The target is a bacterial glycosyltransferase involved in cell wall biogenesis.

Target sequence, possibly a single domain: MHTNLDKIKLTVITPVFNGEAFIEGCLQNVIEQNCPFAEHLIVDGGSKDKTVKILEDYSKKHSHIRFISENDNGQSDAMNKGIKMAKGDIISFLNVDDIYSYSFSKNLK

Starting nanobody, numbered sequentially along the chain: QVQLVETGGGLVQAGGSLRLSCAASGRAISDLDVAWFRQAPGTEREFVALIFWDDETLYADSVKGRFVISRDNDKNMAYLQMNSLKSEDTAIYYCGARLANPAHITLNPEDYDYWGQGTQVTVSS

Folding the sequences together gives this model.
């Protein structure tokens, strides 16, 4: 169903901890993909820096961005929460310090 | 301004059940994300269960399958049905709320703006 655009929902999951240096670039990378059936779900593992504030600001402006806040969990716990709360049928993972091409573009992997 | 009042706490034997209620006023509960937290002596407030404005729910692993969070928008109430209670469930239970934010799922007590005064649940063996 990937070629039938009215049915595909993608969730891009990004775990983050104290990622203020990277999170904005990561969010912008996914925004620039301009994929109308995608959401970006950031799973914050209890950041103490500006990460959560940045997430709050971006999620107010961009309806495809959601985030989970939970203190004192490791990255594997954050990933499990992300998978559980994902709205998409298809899951893709994007590390906070990586770049991502639009959707699953094989040309940019 | 949102006010929350918990009721339903008490003493119960292990294996028993108890239902907590959280009465909201000042704003419709349908505008809120509502969560239960608990705190045992000497510990920090621990997430128990969350019901979102759209009735999705999330539970702590320690209570999953035993506790059920629900709400009644017409009565402006949230509930926590606690079954198969264990001594480890002994705590003060707090109802917390925040204005619904579809973009932000949070299990952290510091993200909740409105709190009840708490109700004691004691589970004896």
């Amino acid at each position: 169903m990937h070629t039938n655009l009215d049915k595909i929902k993608l969730t891009v999951i990004t775990p983050v901890f104290n990622g203020e240096a990277f999170i904005e670039g990561c969010l912008q990378n996914v925004i620039e993909q301009n994929c109308p059936f995608a959401e970006h779900l950031i799973v914050d593992g209890g950041s103490k820096d500006k990460t959560v504030k940045i997430l709050e600001d971006y999620s107010k402006k961009h309806s495809h961005i959601r985030f989970i806040s939970e203190n004192d969990n490791g990255q594997s716990d954050a990933m499990n929460k992300g998978i559980k709360m994902a709205k998409g049928d298809i899951i893709s993972f994007l590390n906070v310090d990586d770049i991502y091409s639009y959707s699953f573009s094989k040309n940019l992997k | 301004q949102v006010q929350l009042v918990e009721t339903g706490g008490g003493l119960v034997q292990a294996g028993g059940s108890l239902r907590l209620s959280c009465a909201a006023s000042g704003r419709a509960i349908s505008d809120l994300d509502v969560a239960w937290f608990r705190q045992a002596p000497g510990t920090e407030r621990e997430f128990v269960a969350l019901i979102f404005w759209d009735d999705e729910t999330l539970y702590a692993d320690s209570v999953k399958g035993r506790f059920v969070i629900s709400r009644d928008n017409d009565k402006n109430m949230a509930y926590l049905q606690m079954n198969s209670l264990k001594s480890e469930d002994t705590a003060i239970y707090y109802c917390g709320a925040r204005l619904a934010n579809p973009a932000h799922i949070t299990l952290n007590p510091e993200d909740y703006d409105y709190w009840g005064q708490g109700t004691q649940v004691t589970v004896s063996s």

All structures and binding outcomes here are computational predictions, and none has been measured.

## Variant 1

The binder's F52 rests on target M85, T106 grazes S69, L107 lies against E70 and K81, and N108 hydrogen-bonds to N71. What follows from the swaps F52→V, T106→P, L107→I and N108→D?

Predicted affinity decreases sharply, so the starting design remains the parent, the best design so far. No reliable pose emerges. Proline may distort the CDR3 loop where it pairs with the target's backbone, and aspartate may repel target E70.

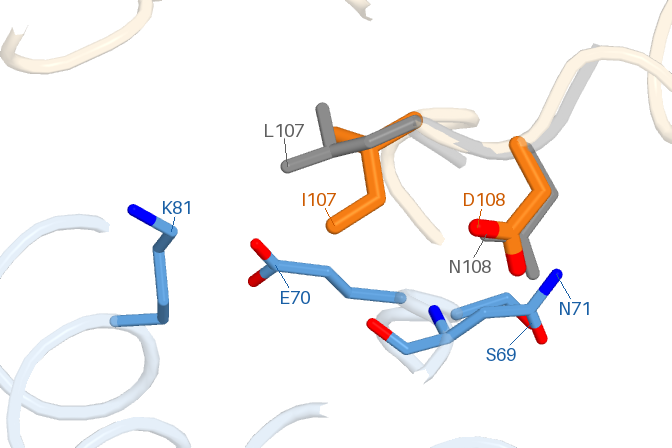
L107→I and N108→D overlaid on the parent's pose near target E70, N71 and K81, with old side chains gray, new ones orange and target residues blue. Only one of the repeated predictions is pictured each time, with dashes for its possible hydrogen bonds; a bond that most other predictions lack is treated as absent in the text.

## Variant 2

Binder H104 hydrogen-bonds to target S69, while I105 and L107 pair with that strand's backbone. How do H104→Y, I105→V and L107→P fare?

Predicted binding is much weaker, with no dependable pose. Proline lacks an amide hydrogen and could disrupt pairing with target S69, though its effect is not isolated.

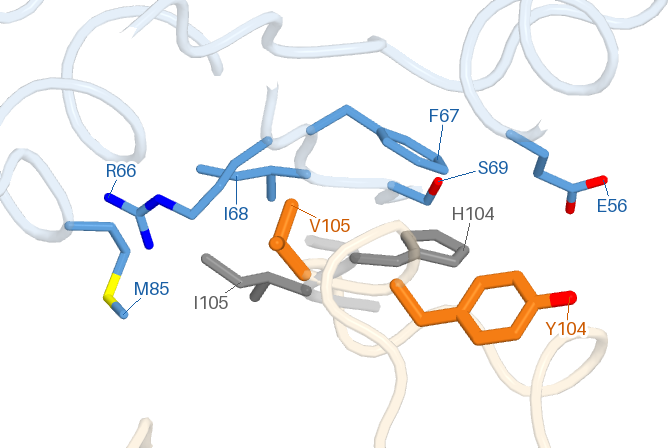
I105→V and H104→Y on the parent's pose, near target F67, I68, S69 and M85.

## Variant 3

Binder W53 has no steady contact, while A103 and L107 make backbone hydrogen bonds to target F67 and S69. What do W53→E, A103→M and L107→M do?

Predicted binding is essentially unchanged, and the parent stays. M103 reaches target S59, S63 and R66, and M107 keeps leucine's contacts. The preserved backbone bonds may explain the tolerance, but the added packing brings no evident net gain.

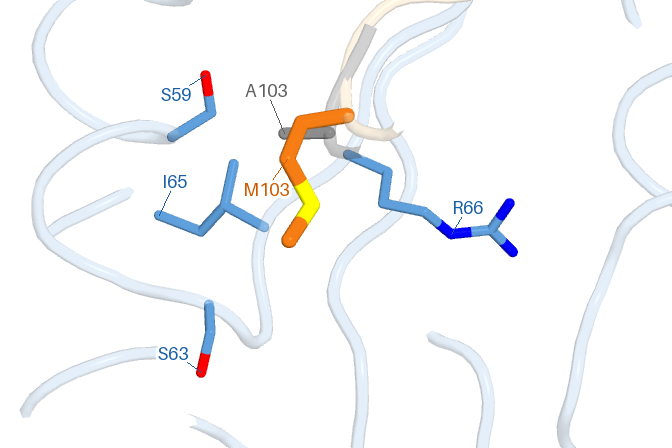
A103→M beside target S59, S63, I65 and R66.

## Variant 4

Binder L58 touches target K84, I105 sits on I68 and M85, and L107 meets E70 and K81. What comes of L58→Y, I105→F and L107→V?

The combination is predicted to be very damaging, and its placement is uncertain. The aromatic rings may be too bulky for sites that held aliphatic side chains.

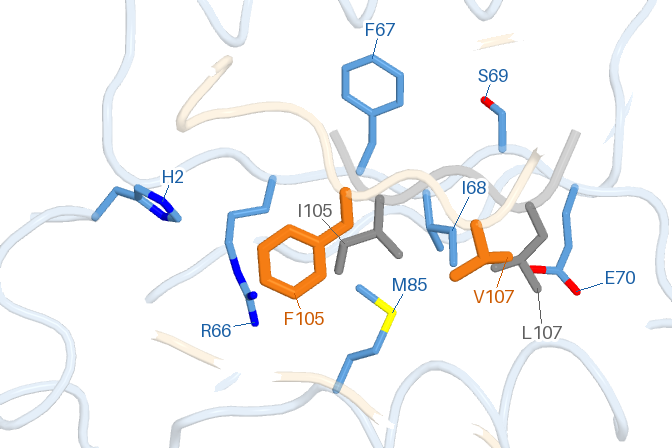
I105→F and L107→V with target I68, S69, E70 and M85.

## Variant 5

Binder F52 and I105 share target M85, P102 brushes R66, and A103 pairs with F67. How does binding respond to F52→I, P102→E, A103→P and I105→L?

Predicted binding is greatly reduced, without a convincing pose. Proline at 103 may break the backbone pairing, although any of the other swaps could contribute.

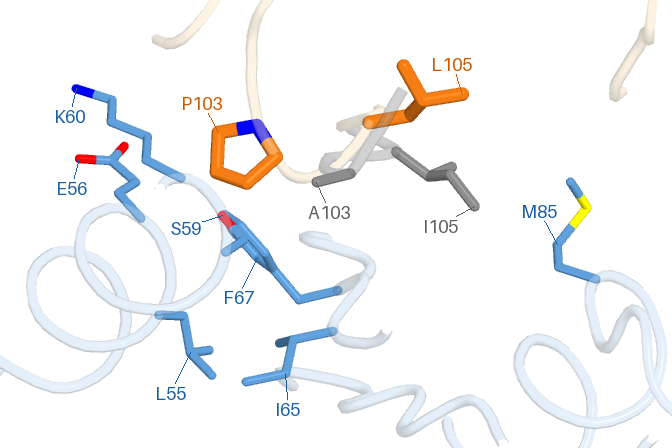
I105→L and A103→P on the parent's pose, near target S59, F67 and M85.

## Variant 6

With binder F52 and I105 still on target M85 and P102 skimming R66, what is the effect of F52→L, P102→V and I105→V?

Predicted affinity increases, and this variant becomes the parent. V105 retains isoleucine's contacts, V102 still skims target R66, and L52 has no steady partner. Binder K64 is no longer close to target K84, possibly easing repulsion, but the contacts do not single out a helpful swap.

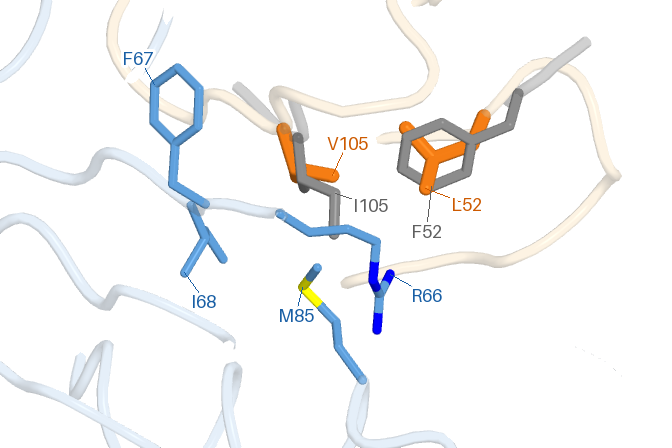
I105→V and F52→L with target F67, I68 and M85.

## Variant 7

Binder L58 now lies against target K81, K84 and M85, while H104 and N108 hydrogen-bond to S69 and N71. What happens with L58→K, H104→W and N108→Y?

Predicted binding is far weaker, and no trustworthy pose is found. Lysine would plausibly be repelled by the two target lysines, and tyrosine may not reproduce asparagine's hydrogen bonds.

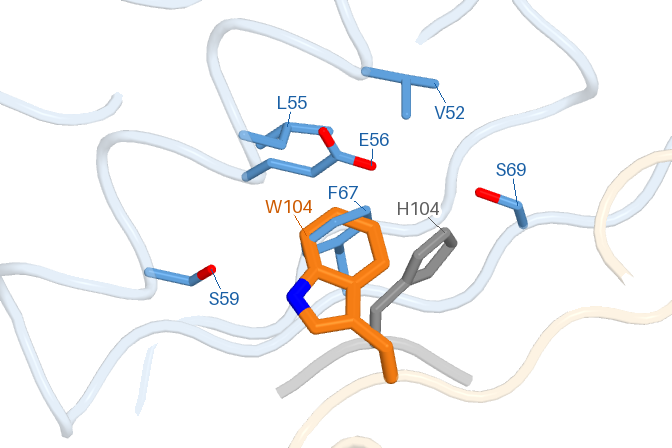
H104→W on the parent's pose, near target V52, E56, F67 and S69.

## Variant 8

Binder A103 pairs with target F67, H104 rests on F67 and S69, and T106 grazes S69. Where do A103→Y, H104→R and T106→S lead?

They are predicted to be strongly damaging. Without a reliable pose the cause is unclear, but flexible arginine may be a poor substitute for a ring against target F67.

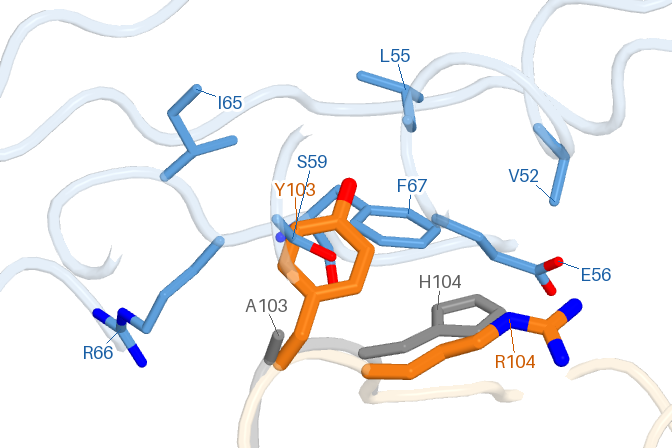
A103→Y and H104→R on the parent's pose, near target E56, S59, R66 and F67.

## Variant 9

Binder A103, V105 and L107 pair with the target strand at F67 and S69, and V105 also covers I68 and M85. What results from A103→M, V105→I and L107→M?

Predicted binding is improved, giving a new parent. M103 adds packing on target S59 and S63, M107 reaches I68, and binder E56 now touches target M85. Both methionines appeared in variant 3 without a net gain, so the restored isoleucine may matter, though the backgrounds differ.

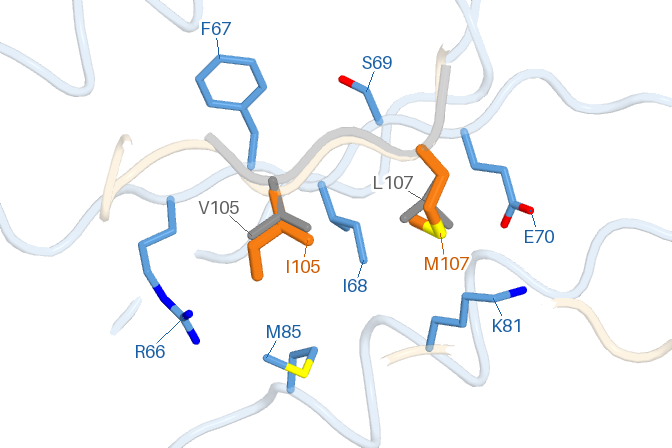
V105→I and L107→M with target I68, E70, K81 and M85.

## Variant 10

Binder T57 has a backbone hydrogen bond to target K84, while Y59 and T106 only brush K81 and S69. How do T57→S, Y59→E and T106→K perform?

Predicted affinity decreases steeply, and the pose is unresolved. The sparse original contacts do not explain this, though these residues may help shape the binder's loops.

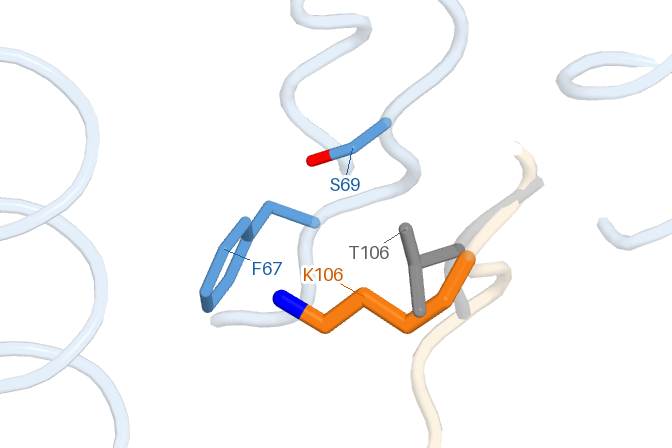
T106→K on the parent's pose, beside target F67 and S69.

## Variant 11

Binder T57 bonds to target K84, L58 touches K81 and M85, and I105 and M107 share I68. What do T57→V, L58→F, I105→R and M107→I bring?

Predicted binding is much reduced, with no credible placement. A likely contributor is arginine, which would put a charge on the hydrophobic patch of target I68 and M85.

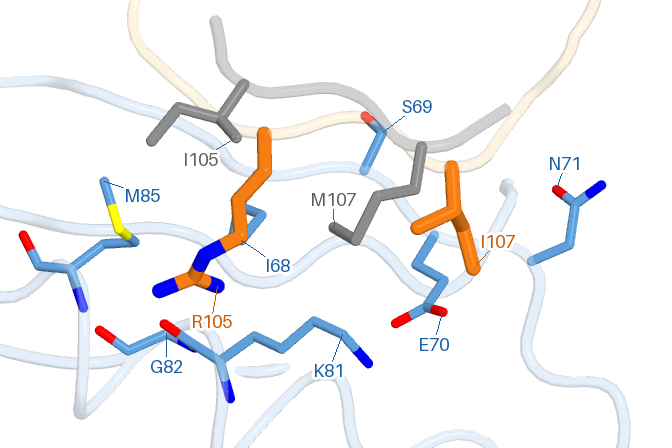
I105→R and M107→I on the parent's pose, near target I68, E70, K81 and M85.

## Variant 12

Binder V102 skims target R66, M103 touches S59 and S63, H104 hydrogen-bonds to S69, and M107 meets I68, E70 and K81. What follows from V102→P, M103→G, H104→Y and M107→L?

The set is predicted to be advantageous and is carried forward. Y104 gives up the S69 bond but spreads across target V52, E56 and F67. G103 keeps only its backbone bond, and L107 keeps methionine's contacts.

Elsewhere, binder E56 gains a salt bridge to target R66, and binder N101 a hydrogen bond to target E56. These gains and the broader ring may outweigh binder T57 losing target K84, L58 losing K81, and binder K64 again approaching K84. Since Y104 and V105 have each now appeared in an improved design, P107 looks the likeliest culprit in variant 2.

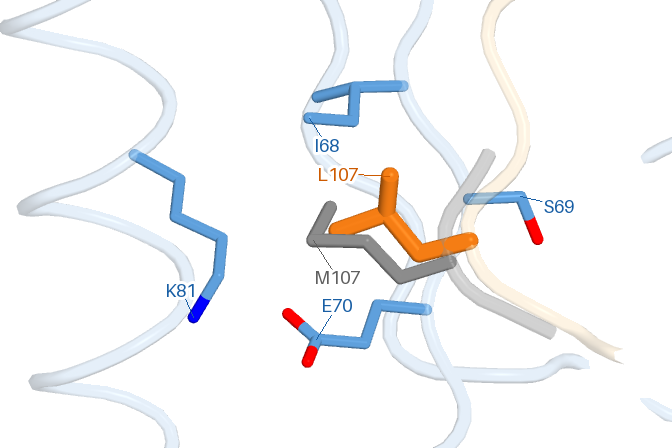
M107→L with target I68, S69, E70 and K81.

## Variant 13

Binder N101 and Y104 both contact target E56, I105 covers I68 and M85, and N108 hydrogen-bonds to S69 and N71. How do N101→Y, Y104→R, I105→Q and N108→M fare?

Predicted binding is far weaker, leaving no dependable pose. Glutamine brings polarity to a hydrophobic patch and methionine removes a hydrogen-bonding amide, so either could contribute.

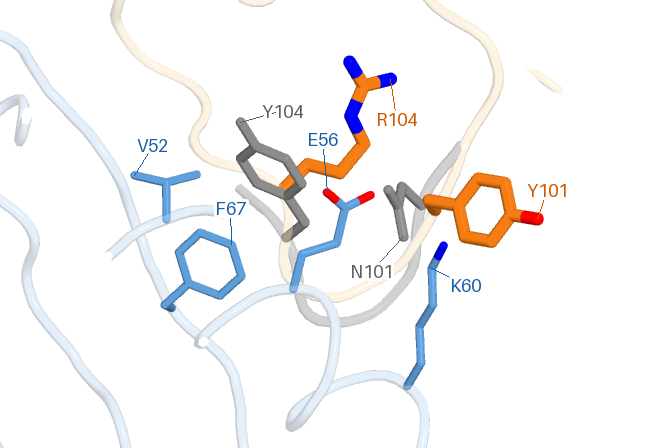
N101→Y and Y104→R on the parent's pose, near target V52, E56, K60 and F67.

## Variant 14

Binder E56 forms salt bridges with target R66 and K87, Y104 lies on V52, E56 and F67, and T106 grazes S69. What is the effect of E56→T, Y104→L and T106→F?

A large decrease in predicted affinity follows, and the pose is uncertain. Losing both the negative charge and the ring at 104 probably costs contacts, while phenylalanine's part is unclear.

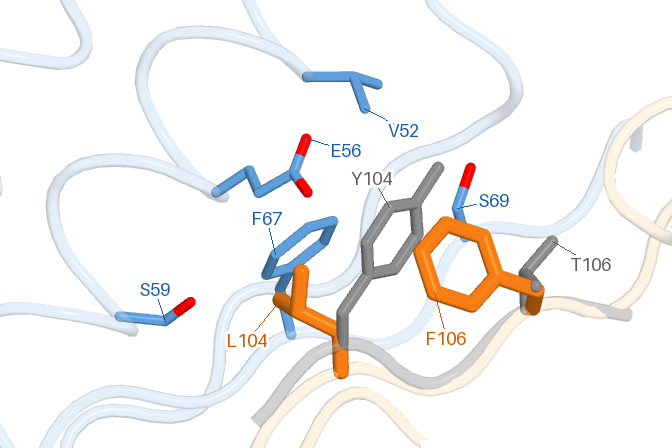
Y104→L and T106→F on the parent's pose, near target V52, E56, F67 and S69.

## Variant 15

Binder E56 bridges target R66 and K87, L58 touches M85, and N108 bonds to S69 and N71. What comes of E56→S, L58→F and N108→Y?

These swaps are predicted to be highly damaging, with no reliable placement. Serine cannot form salt bridges, and tyrosine may crowd the target loop around N71.

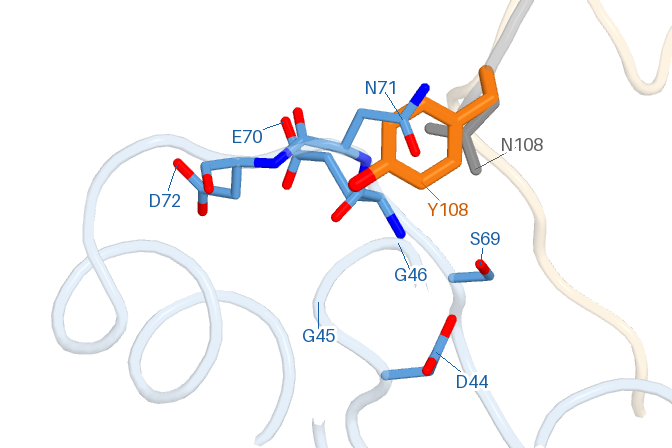
N108→Y on the parent's pose, near target G46, S69, E70 and N71.

## Variant 16

Binder E56 pairs with target R66 and K87, L58 rests on M85, Y104 on F67, and N108 bonds to S69 and N71. What happens with E56→V, L58→I, Y104→W and N108→E?

Predicted binding is greatly reduced. V56 has no steady contact, and binder N101 loses its bond to target E56. I58 adds target K81, and W104 keeps the ring contacts while bonding to S69. E108 loses the S69 bond and sits against target E70. Lost salt bridges and adjacent negative charges probably outweigh the additions.

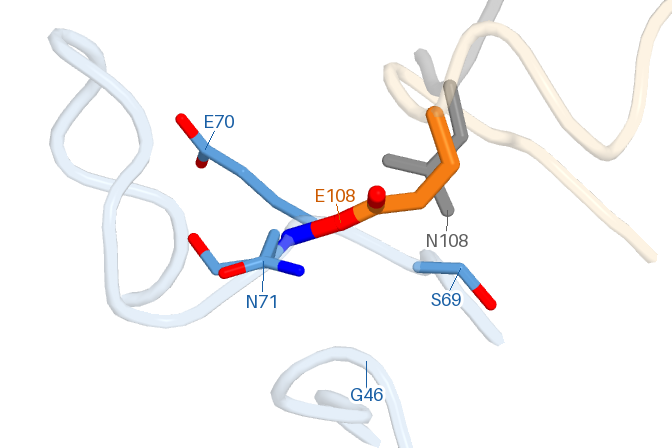
N108→E with target G46, S69, E70 and N71.

## Variant 17

Binder E56 bridges target R66 and K87, Y104 spans V52, E56 and F67, and E110 hydrogen-bonds to N71. Where do E56→F, Y104→S and E110→M lead?

Predicted affinity decreases sharply. F56 lies against target R66, M85 and K87 without pairing charges, S104 touches only F67, and M110 has no steady contact. Binder N101 also loses its hydrogen bond. A new salt bridge from binder D54 to target K87 apparently cannot compensate.

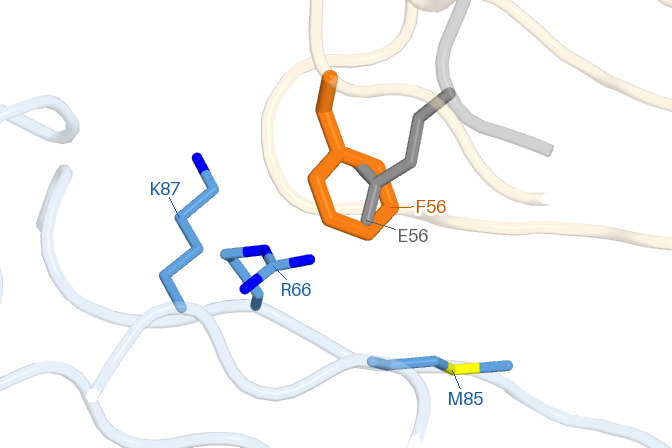
Binder E56→F with target R66, M85 and K87.

## What the predictions favor

The best design overall is variant 12, with far stronger predicted binding than the start. Its net swaps are F52→L, A103→G and H104→Y.

Final sequence: QVQLVETGGGLVQAGGSLRLSCAASGRAISDLDVAWFRQAPGTEREFVALILWDDETLYADSVKGRFVISRDNDKNMAYLQMNSLKSEDTAIYYCGARLANPGYITLNPEDYDYWGQGTQVTVSS

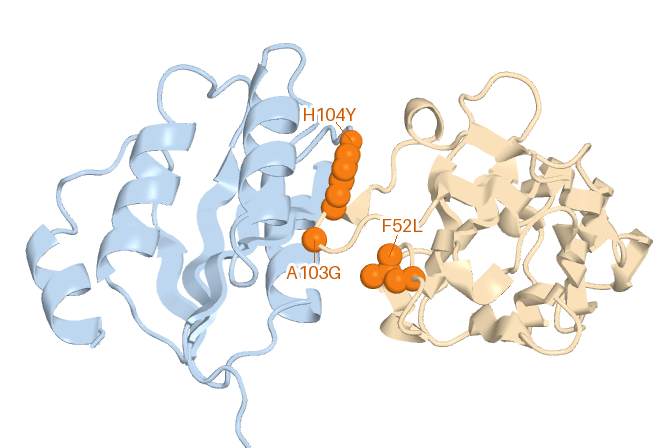
The final complex, with the target pale blue, the binder pale orange and side chains that differ from the start as orange spheres.

The predictions favor a CDR3 whose positions 103, 105 and 107 pair with the target's backbone at F67 and S69. Position 103 accepts glycine, alanine or methionine. Isoleucine or valine at 105 suits target I68 and M85, and leucine or methionine at 107 suits I68, E70 and K81. In the best design, tyrosine at 104 extends the packing onto the target helix at V52 and E56.

Around this core, the favored design keeps binder E56 for target R66 and K87, and L58 against M85. The binder's polar N101 bonds to target E56, while N108 and E110 bond to target N71.

Because swaps always come in groups, the cautions are inferences. The predictions argue against proline within the paired stretch, polar or aromatic residues at 105, acidic or bulky residues at 108, and losing the ring at 104 or the negative charge at binder position 56.